Side-chain replacements in a minibinder against a clathrin linker motif protein

The target is a eukaryotic protein containing a clathrin heavy chain linker core motif; the sequence used may be a single domain of it.

Target sequence: DFFGSLSVEDSLECLRAMLSANIRQNLQICVQVASKYHEQLTTQALTELFESFKSFEGLFYFLGSIVNFSQDPEVHFKYIQAACKTGQIKEVERICRESNCYDPERVKNFLKEAKLTDQLPLIIVCDRFDFVHDLVLYLYRNNLQKY

The site is mostly helical. It combines the target's hydrophobic F2, F3, L6, C14, L15, M18, I29 and V33 with acidic D10 and E13 and polar N26 and Q32.

Starting design, a 70-residue minibinder: SREAQLLRQLASTQRHLRRAVRELGEAQAAYRADPGSRALRQRVNDLTVLATFIRIFIIVLERRIARVRQ

Predicted complex (target, then binder):
């Protein structure tokens, strides 16, 4: 209705204005608008919006609202990143175990560099996609003797 | 003119806000009378989001008008 009369550019400007004015108070509303109108505004533009404010919490909840319905590898990869940056390790484990839409090597390399205290996500990806050599070297170099 | 276009858009947007605020008030009253209703809770939430967004867009339009007048 009202949103149908509003251009993508105006909508994104309003979202930027909300986050600029008071990210703490406005984040939940921004996430709700993003989740509802992501097809019109595009996932790329919305991801860039949240990243420009370093709002990885906002990005986590936004992408979480669409990840189970998206086959876009970039959505799945960005969700893993946002989940890692917000300490949502159980979601990282779930996506690594269950998603068929991420590039395994890209996620493996990201997880190696993320320095998570929980090594289970990296182990899951390496076991699932047979990166045994990389896993052994990673564990040895990081003194993770029990793996 | 650019200013005239913006002033027309502002007036239209202000009318949308007045309608959204009225509907929100009605939805809030209905929800208070039936607080177990998931549908009324969702409607209150949707209207709150809409009204807030329209208020922000009004601020954006006012800034654009100010810029044109400089």
């Amino acid at each position: 209705d009202f949103f149908g009369s509003l251009s993508v550019e105006d909508s994104l400007e309003c979202l930027r204005a909300m986050l600029s004015a008071n990210i703490r108070q406005n984040l939940q509303i921004c996430v709700q608008v993003a989740s509802k109108y992501h097809e019109q505004l595009t996932t790329q533009a919305l991801t860039e919006l949240f990243e420009s404010f370093k709002s990885f919490e906002g990005l986590f909840y936004f992408l979480g609202s669409i990840v189970n319905f998206s086959q876009d590898p970039e959505v799945h990869f960005k969700y893993i990143q946002a989940a890692c940056k917000t300490g949502q390790i159980k979601e990282v484990e779930r996506i690594c175990r269950e998603s068929n839409c991420y590039d395994p090597e890209r996620v493996k390399n990201f997880l190696k560099e993320a320095k998570l205290t929980d090594q289970l996500p990296l182990i899951i990806v390496c076991d699932r996609f047979d990166f045994v050599h990389d896993l052994v070297l990673y564990l040895y170099r990081n003194n993770l003797q029990k793996y | 003119s650019r200013e005239a276009q913006l002033l027309r858009q502002l007036a239209s947007t202000q009318r949308h806000l007045r309608r959204a605020v009225r509907e929100l008030g009605e939805a809030q009253a209905a929800y208070r009378a039936d607080p177990g209703s998931r549908a009324l809770r969702q409607r209150v939430n949707d209207l709150t989001v809409l009204a807030t967004f329209i208020r922000i867009f009004i601020i954006v339009l006012e800034r654009r008008i100010a810029r044109v007048r400089q």

The binder meets the site mainly through its second helix, while T13 and H16 of its first helix rest against target F2. All structures and binding outcomes here are computed predictions, not measurements. Each trial alters the best binder so far, called the working design, and is compared with it.

Trial 1. With T13->M and R64->S, the binder likely ranks far below the working design. Binder T13 lies against target F2, and binder R64 forms salt bridges with target D10 and E13. The variant cannot be placed reliably on the target. Losing the positive charge is a plausible cause, though the longer methionine may contribute. Neither replacement is kept.

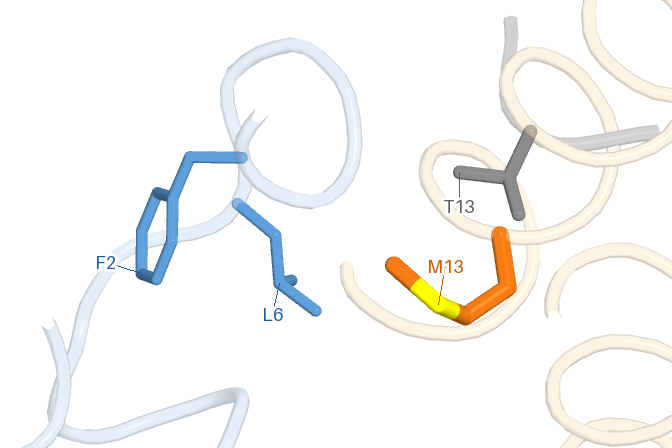
T13->M near target F2 and L6, with the old side chain gray, the new one orange and target residues blue. Each close-up shows one of several predicted models, with close polar atoms joined by dashes; the description keeps to bonds found in a majority of the models.

Trial 2. For F53->S, F57->H and R64->Y, the predicted outcome is a large loss of affinity. Binder F53 sits in a pocket lined by target F2, F3, L6, S11, C14, L15, M18 and V33, and binder F57 covers target F2, L6, D10 and C14. No dependable binding mode emerges, perhaps because hydrophobic surface and the charge at binder position 64 disappear together. The starting design stays.

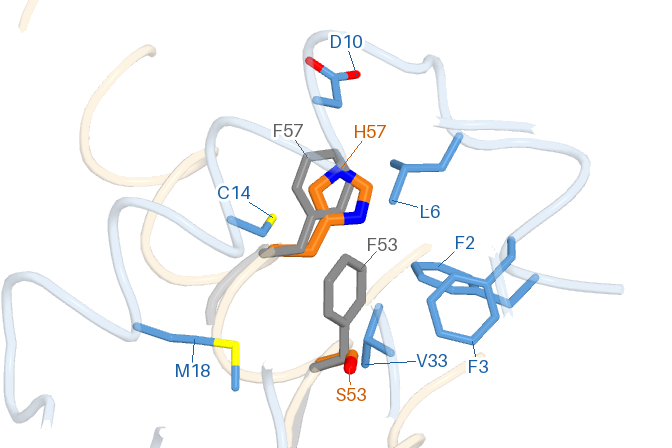
F53->S and F57->H, overlaid on the earlier pose, with target F2, F3, L6, C14 and M18.

Trial 3. The T52->Y variant is predicted to bind better. Binder T52 touches only target I29, whereas tyrosine also reaches target M18 and N26 and hydrogen-bonds to the latter. A ring with a polar tip seems to suit this partly polar edge, even though binder V49 loses contact with target Q32. The variant becomes the working design.

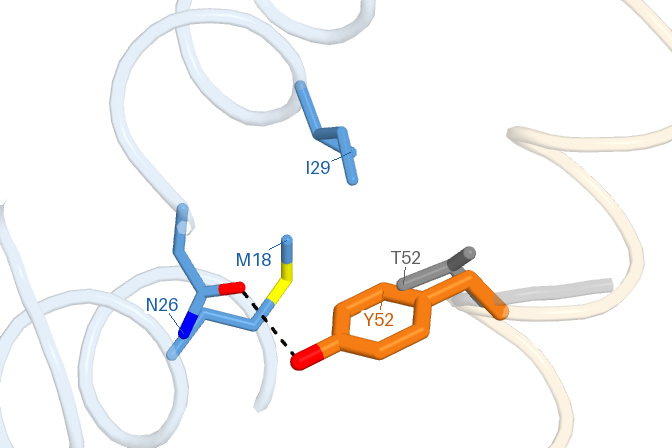
T52->Y beside target M18, N26 and I29.

Trial 4. With H16->M, F53->H and V60->L, the binder is expected to fall far behind the working design. Beforehand, binder H16 meets target F2, binder F53 fills the pocket, and binder V60 meets target E13. The variant has no trustworthy placement and is dropped. A polar histidine in the oily pocket is a likely culprit, but it is not tested alone.

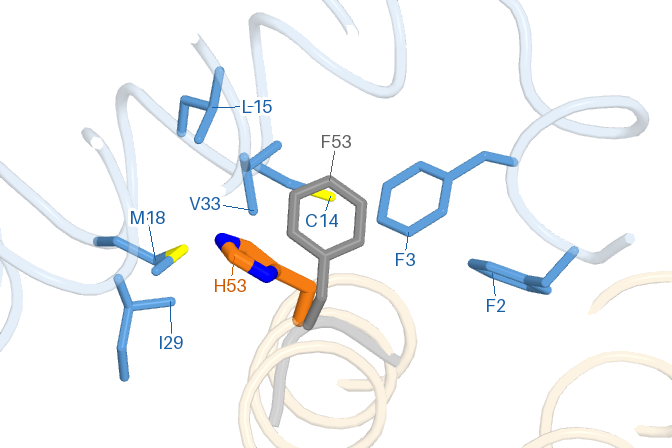
F53->H, overlaid on the earlier pose, among target F3, C14, L15, M18 and V33.

Trial 5. For F57->V and R64->L, the prediction is a steep drop in affinity. Binder F57 covers target L6, D10 and C14, and binder R64 pairs with target D10 and E13. Valine has less reach and leucine has no charge, which may be why the variant finds no convincing position. The working design stands.

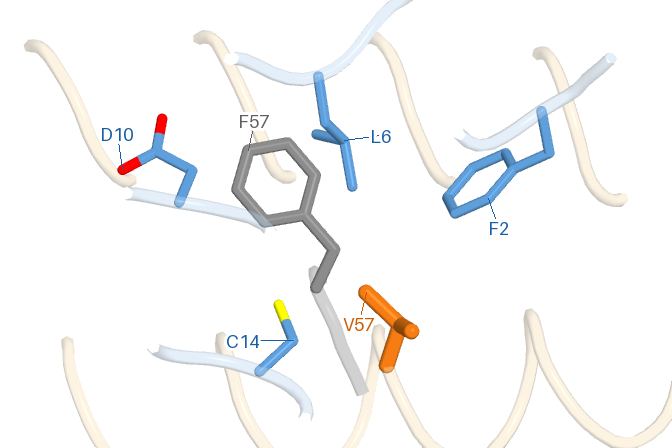
F57->V with target F2, L6, D10 and C14.

Trial 6. The variant with I56->Y and R64->K binds more tightly in the prediction. Binder I56 touches target C14 and M18; tyrosine instead spans target M18, A21 and N26, with a hydrogen bond to N26. Binder K64 preserves the salt bridges to target D10 and E13, while binder F53 loses target S11. The new contacts point to the tyrosine, but its effect is not separated from the lysine's. Both are carried forward.

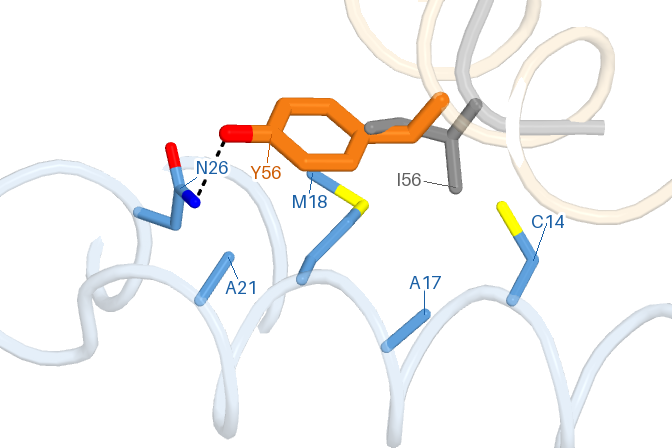
I56->Y with target C14, A17, M18, A21 and N26.

Trial 7. With Y52->T, I54->A and R63->G, the binder likely ranks above the working design. Restoring binder T52 keeps target I29 but gives up contact with target M18 and hydrogen bonds to target Q25 and N26. Binder A54 still touches target F2, and binder position 63 has no lasting contact before or after. A salt bridge from binder D46 to target K36 also goes. The contacts do not explain the gain. All three replacements enter the working design.

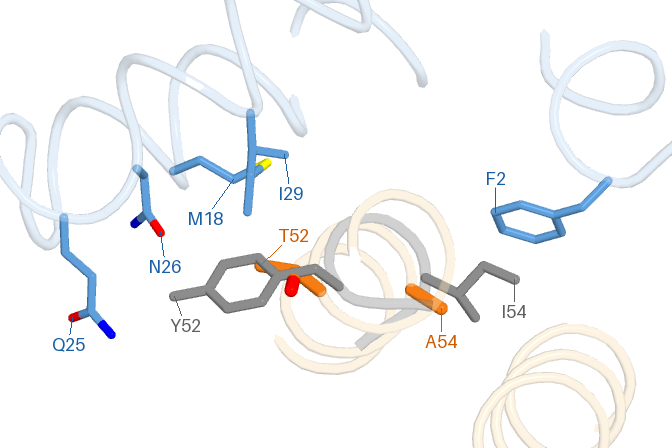
Y52->T and I54->A with target F2, M18, Q25, N26 and I29.

Trial 8. For L50->F, F53->M and Y56->V, the computed outcome is a large loss of affinity. Binder F50 loses target F3, binder M53 loses target F3, L6, S11 and M18, and binder V56 cannot hydrogen-bond to target N26. Binder T13 and H16 leave target F2, and binder N45 loses its hydrogen bond to target Q32. A renewed salt bridge from binder D46 to target K36 apparently cannot compensate, and the variant is discarded.

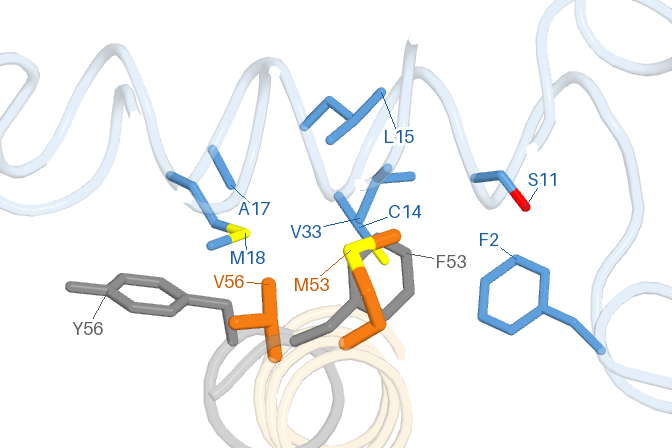
F53->M and Y56->V with target F2, C14, L15, M18 and V33.

Trial 9. The variant with F53->D and Y56->R is modelled as binding far worse. Charged side chains replace the rings that fill the pocket and cover target M18, and no reliable complex results. Burying aspartate among hydrophobic residues is probably costly, though arginine may share the blame. Neither is retained.

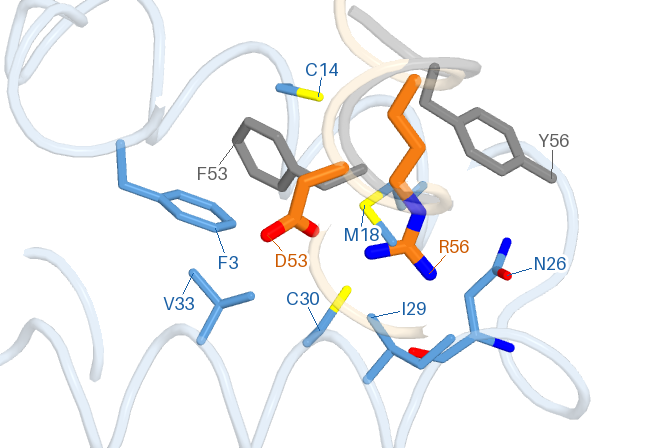
F53->D and Y56->R, overlaid on the earlier pose, with target F3, C14, M18, N26 and V33.

Trial 10. With F53->H and F57->M, the binder's predicted rank is far below the working design's. Binder H53 reaches only target F3 and C14, leaving much of the pocket untouched. Binder M57 keeps the old contacts with target L6, D10 and C14, so histidine is the likelier cause. The working design is unchanged.

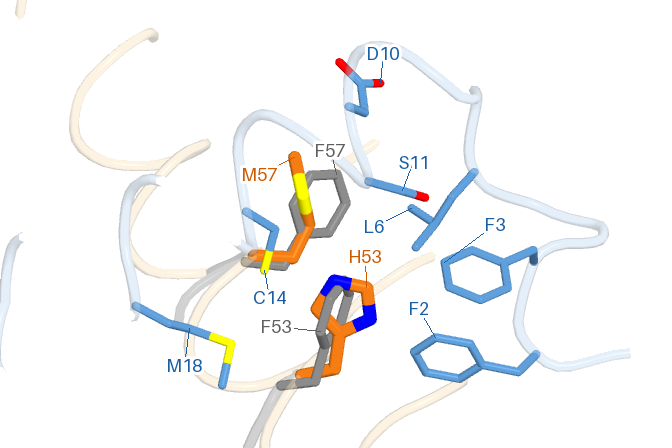
F53->H and F57->M with target F3, L6, D10, C14 and M18.

Trial 11. For T13->A and F57->W, the predicted outcome is little change in affinity. Binder A13 still meets target F2, and binder W57 adds that residue to the phenylalanine's contacts. Target D10, however, loses a hydrogen bond from binder Q9 and its salt bridge with binder K64. Gains and losses may cancel, and the pair is not adopted.

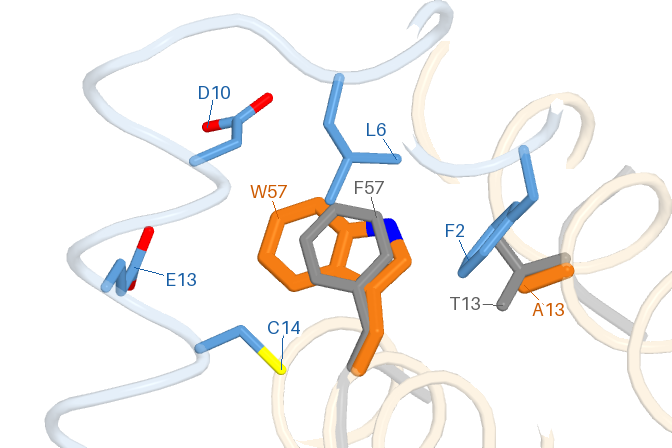
F57->W and T13->A with target F2, L6, D10, E13 and C14.

Trial 12. The N45->T variant is expected to bind about as well as the working design. Binder N45 hydrogen-bonds to target Q32, which threonine only grazes. This peripheral bond therefore seems to contribute little, perhaps because water can substitute for it. Asparagine stays.

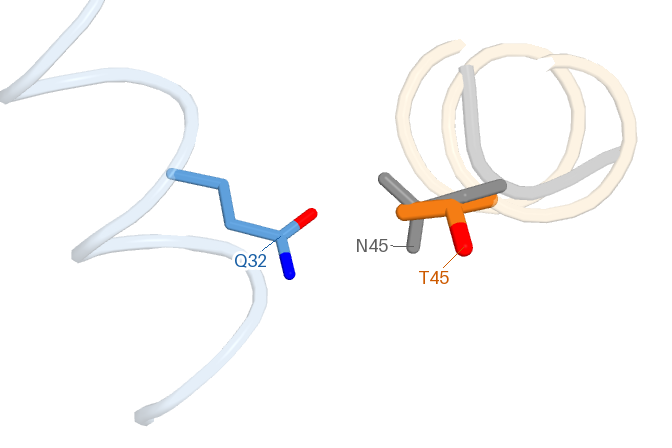
N45->T beside target Q32.

Trial 13. With V49->L and T52->W, the binder likely ranks below the working design. Both original residues touch target I29. Leucine adds target Q32 and V33, tryptophan adds target Q25, and binder D46 pairs with target K36. These added contacts do not account for the decline, although the combined bulk may fit awkwardly. Both replacements are dropped.

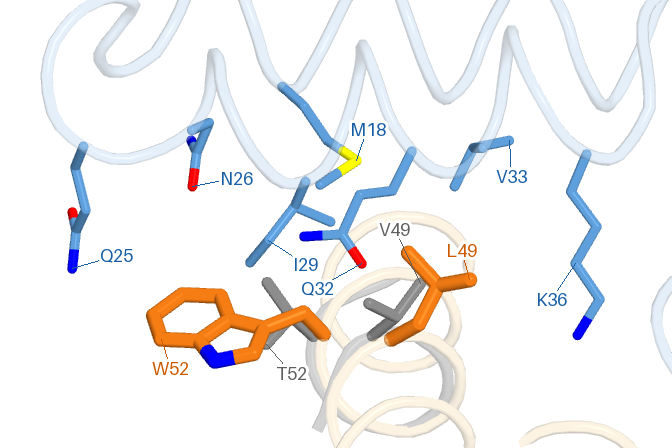
V49->L and T52->W with target Q25, I29, Q32, V33 and K36.

Trial 14. For T52->Q, A54->L and Y56->N, predicted affinity falls sharply. Binder Q52 keeps target I29, but binder N56 retains only target M18, losing target A21 and the hydrogen bond to target N26. The binder shifts, and its residues 13, 16, 53 and 54 all part from target F2. Asparagine may be too short to stand in for tyrosine, though three simultaneous changes leave the cause open. The working design stays.

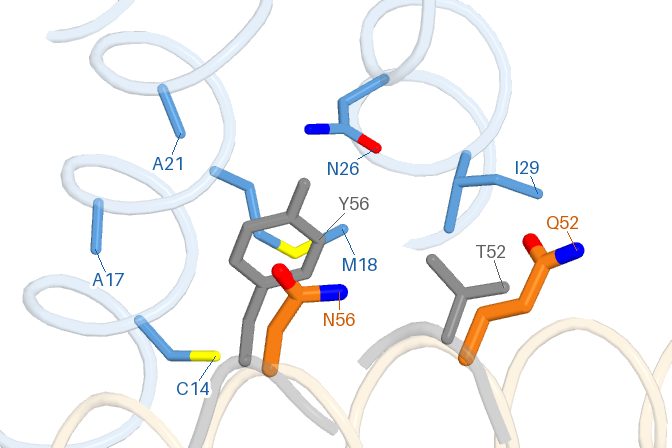
Y56->N and T52->Q with target M18, A21, N26 and I29.

Trial 15. The variant with Q9->N and F57->Y shows much the same modelled binding. The shorter binder N9 loses the hydrogen bond to target D10. Binder Y57 supplies one instead, keeps the old ring contacts and adds target F2. The exchange appears roughly even and is not carried forward.

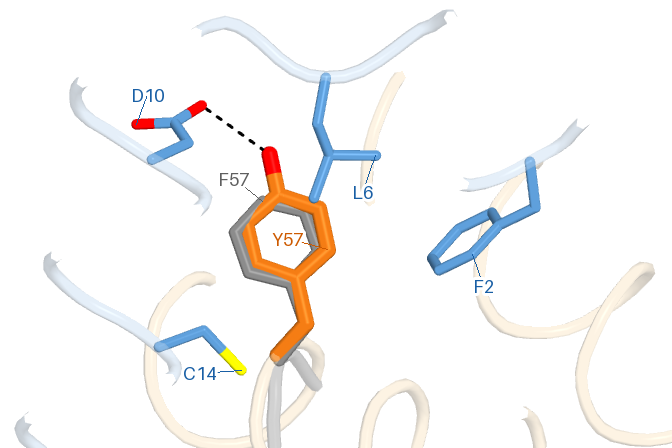
F57->Y with target F2, L6, D10 and C14.

Trial 16. With F53->L and V60->I, the binder is predicted to trail the working design by a wide margin. Binder L53 retains only target F3, M18 and V33. Binder I60 adds target C14 and A17 to its contact with target E13, while binder F57 trades target C14 for F2. Hydrophobicity alone seems insufficient in the pocket, though isoleucine could also disturb the fit. Neither is kept.

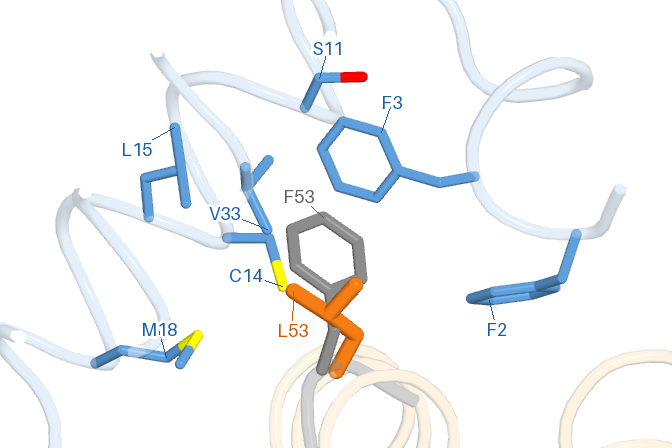
F53->L among target F2, F3, C14, L15, M18 and V33.

Trial 17. For A54->L, computed affinity is essentially unchanged. Leucine touches target F2 as alanine does, while binder T13 loses target F2 and binder F53 loses target V33. The position appears to tolerate extra bulk, so this replacement alone does not explain trial 14. Alanine remains.

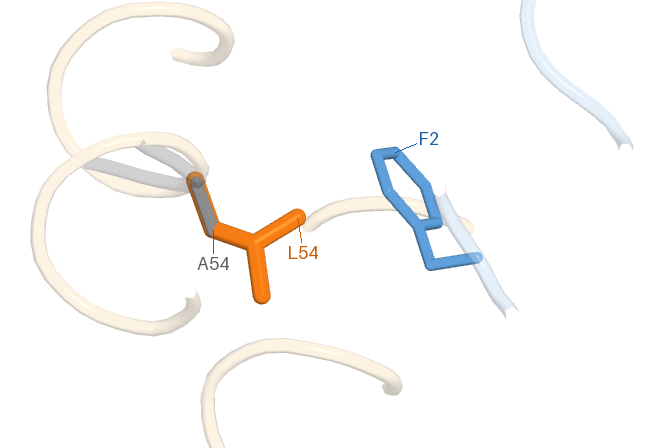
A54->L beside target F2.

Trial 18. The T13->I variant is predicted to bind worse. Both side chains lie against target F2, so the contacts offer no explanation. Size may matter, since alanine is tolerated here in trial 11 and methionine accompanies a large predicted loss in trial 1, although neither is tested alone. Threonine stays.

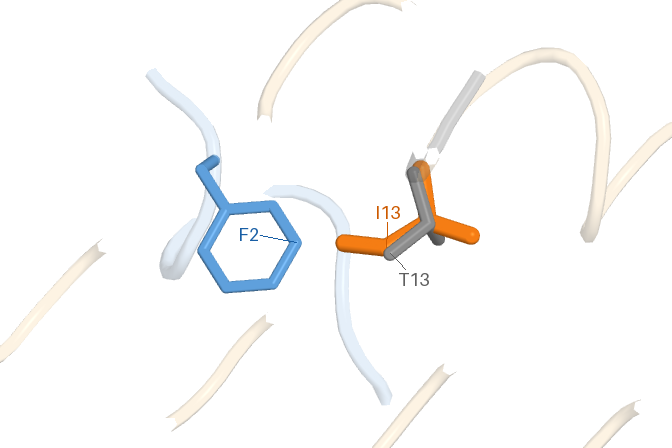
T13->I beside target F2.

Trial 19. With L50->Y, F53->N and K64->N, the binder likely ranks far beneath the working design. Binder L50 lies on target F2 and F3, next to binder F53 in the pocket, and binder K64 pairs with target D10 and E13. The variant has no credible bound arrangement, plausibly because it both adds polarity at the hydrophobic centre and removes the positive charge. It is discarded.

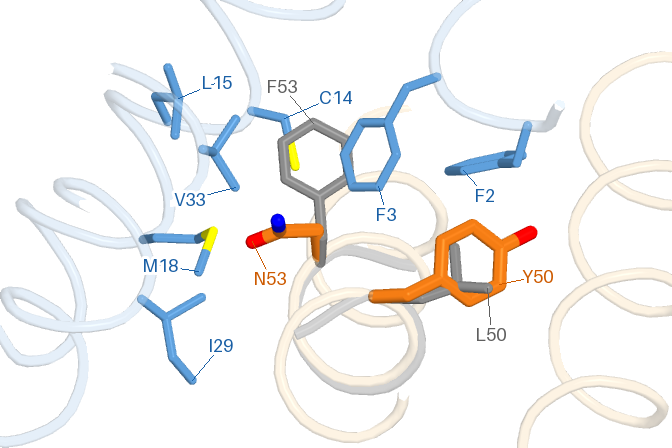
F53->N and L50->Y, overlaid on the earlier pose, with target F2, F3, C14, M18 and V33.

The best design overall comes from trial 7 and is predicted to bind far better than the start, with a confidently modelled interface. Its net replacements are I54->A, I56->Y, R63->G and R64->K.

Final sequence: SREAQLLRQLASTQRHLRRAVRELGEAQAAYRADPGSRALRQRVNDLTVLATFARYFIIVLEGKIARVRQ

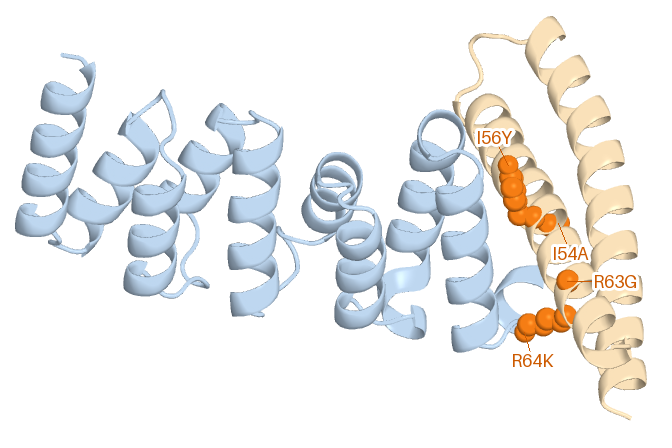
The final complex, with the target pale blue, the binder pale orange and side chains that differ from the start as orange spheres.

The predictions favor a binder built around F53, whose flat, nonpolar ring fills the pocket around target F3, C14, L15, M18 and V33. Every variant lacking it fares far worse, though each carries other replacements too. They also favor tyrosine at binder position 56, lying on target M18 and hydrogen-bonding to target N26; phenylalanine, tyrosine or tryptophan at binder position 57, over target L6, D10 and C14; and lysine or arginine at binder position 64, facing target D10 and E13. These preferences likewise rest on combined replacements.

Around that core, the predictions tolerate threonine at binder position 45 and either alanine or leucine at 54. Tyrosine at binder position 52 helps the starting design, but the best design does without it, perhaps because binder Y56 covers the same patch. The predictions disfavor smaller or polar residues at binder position 53, loss of the positive charge at 64, isoleucine at 13, and enlarging 49 and 52 together.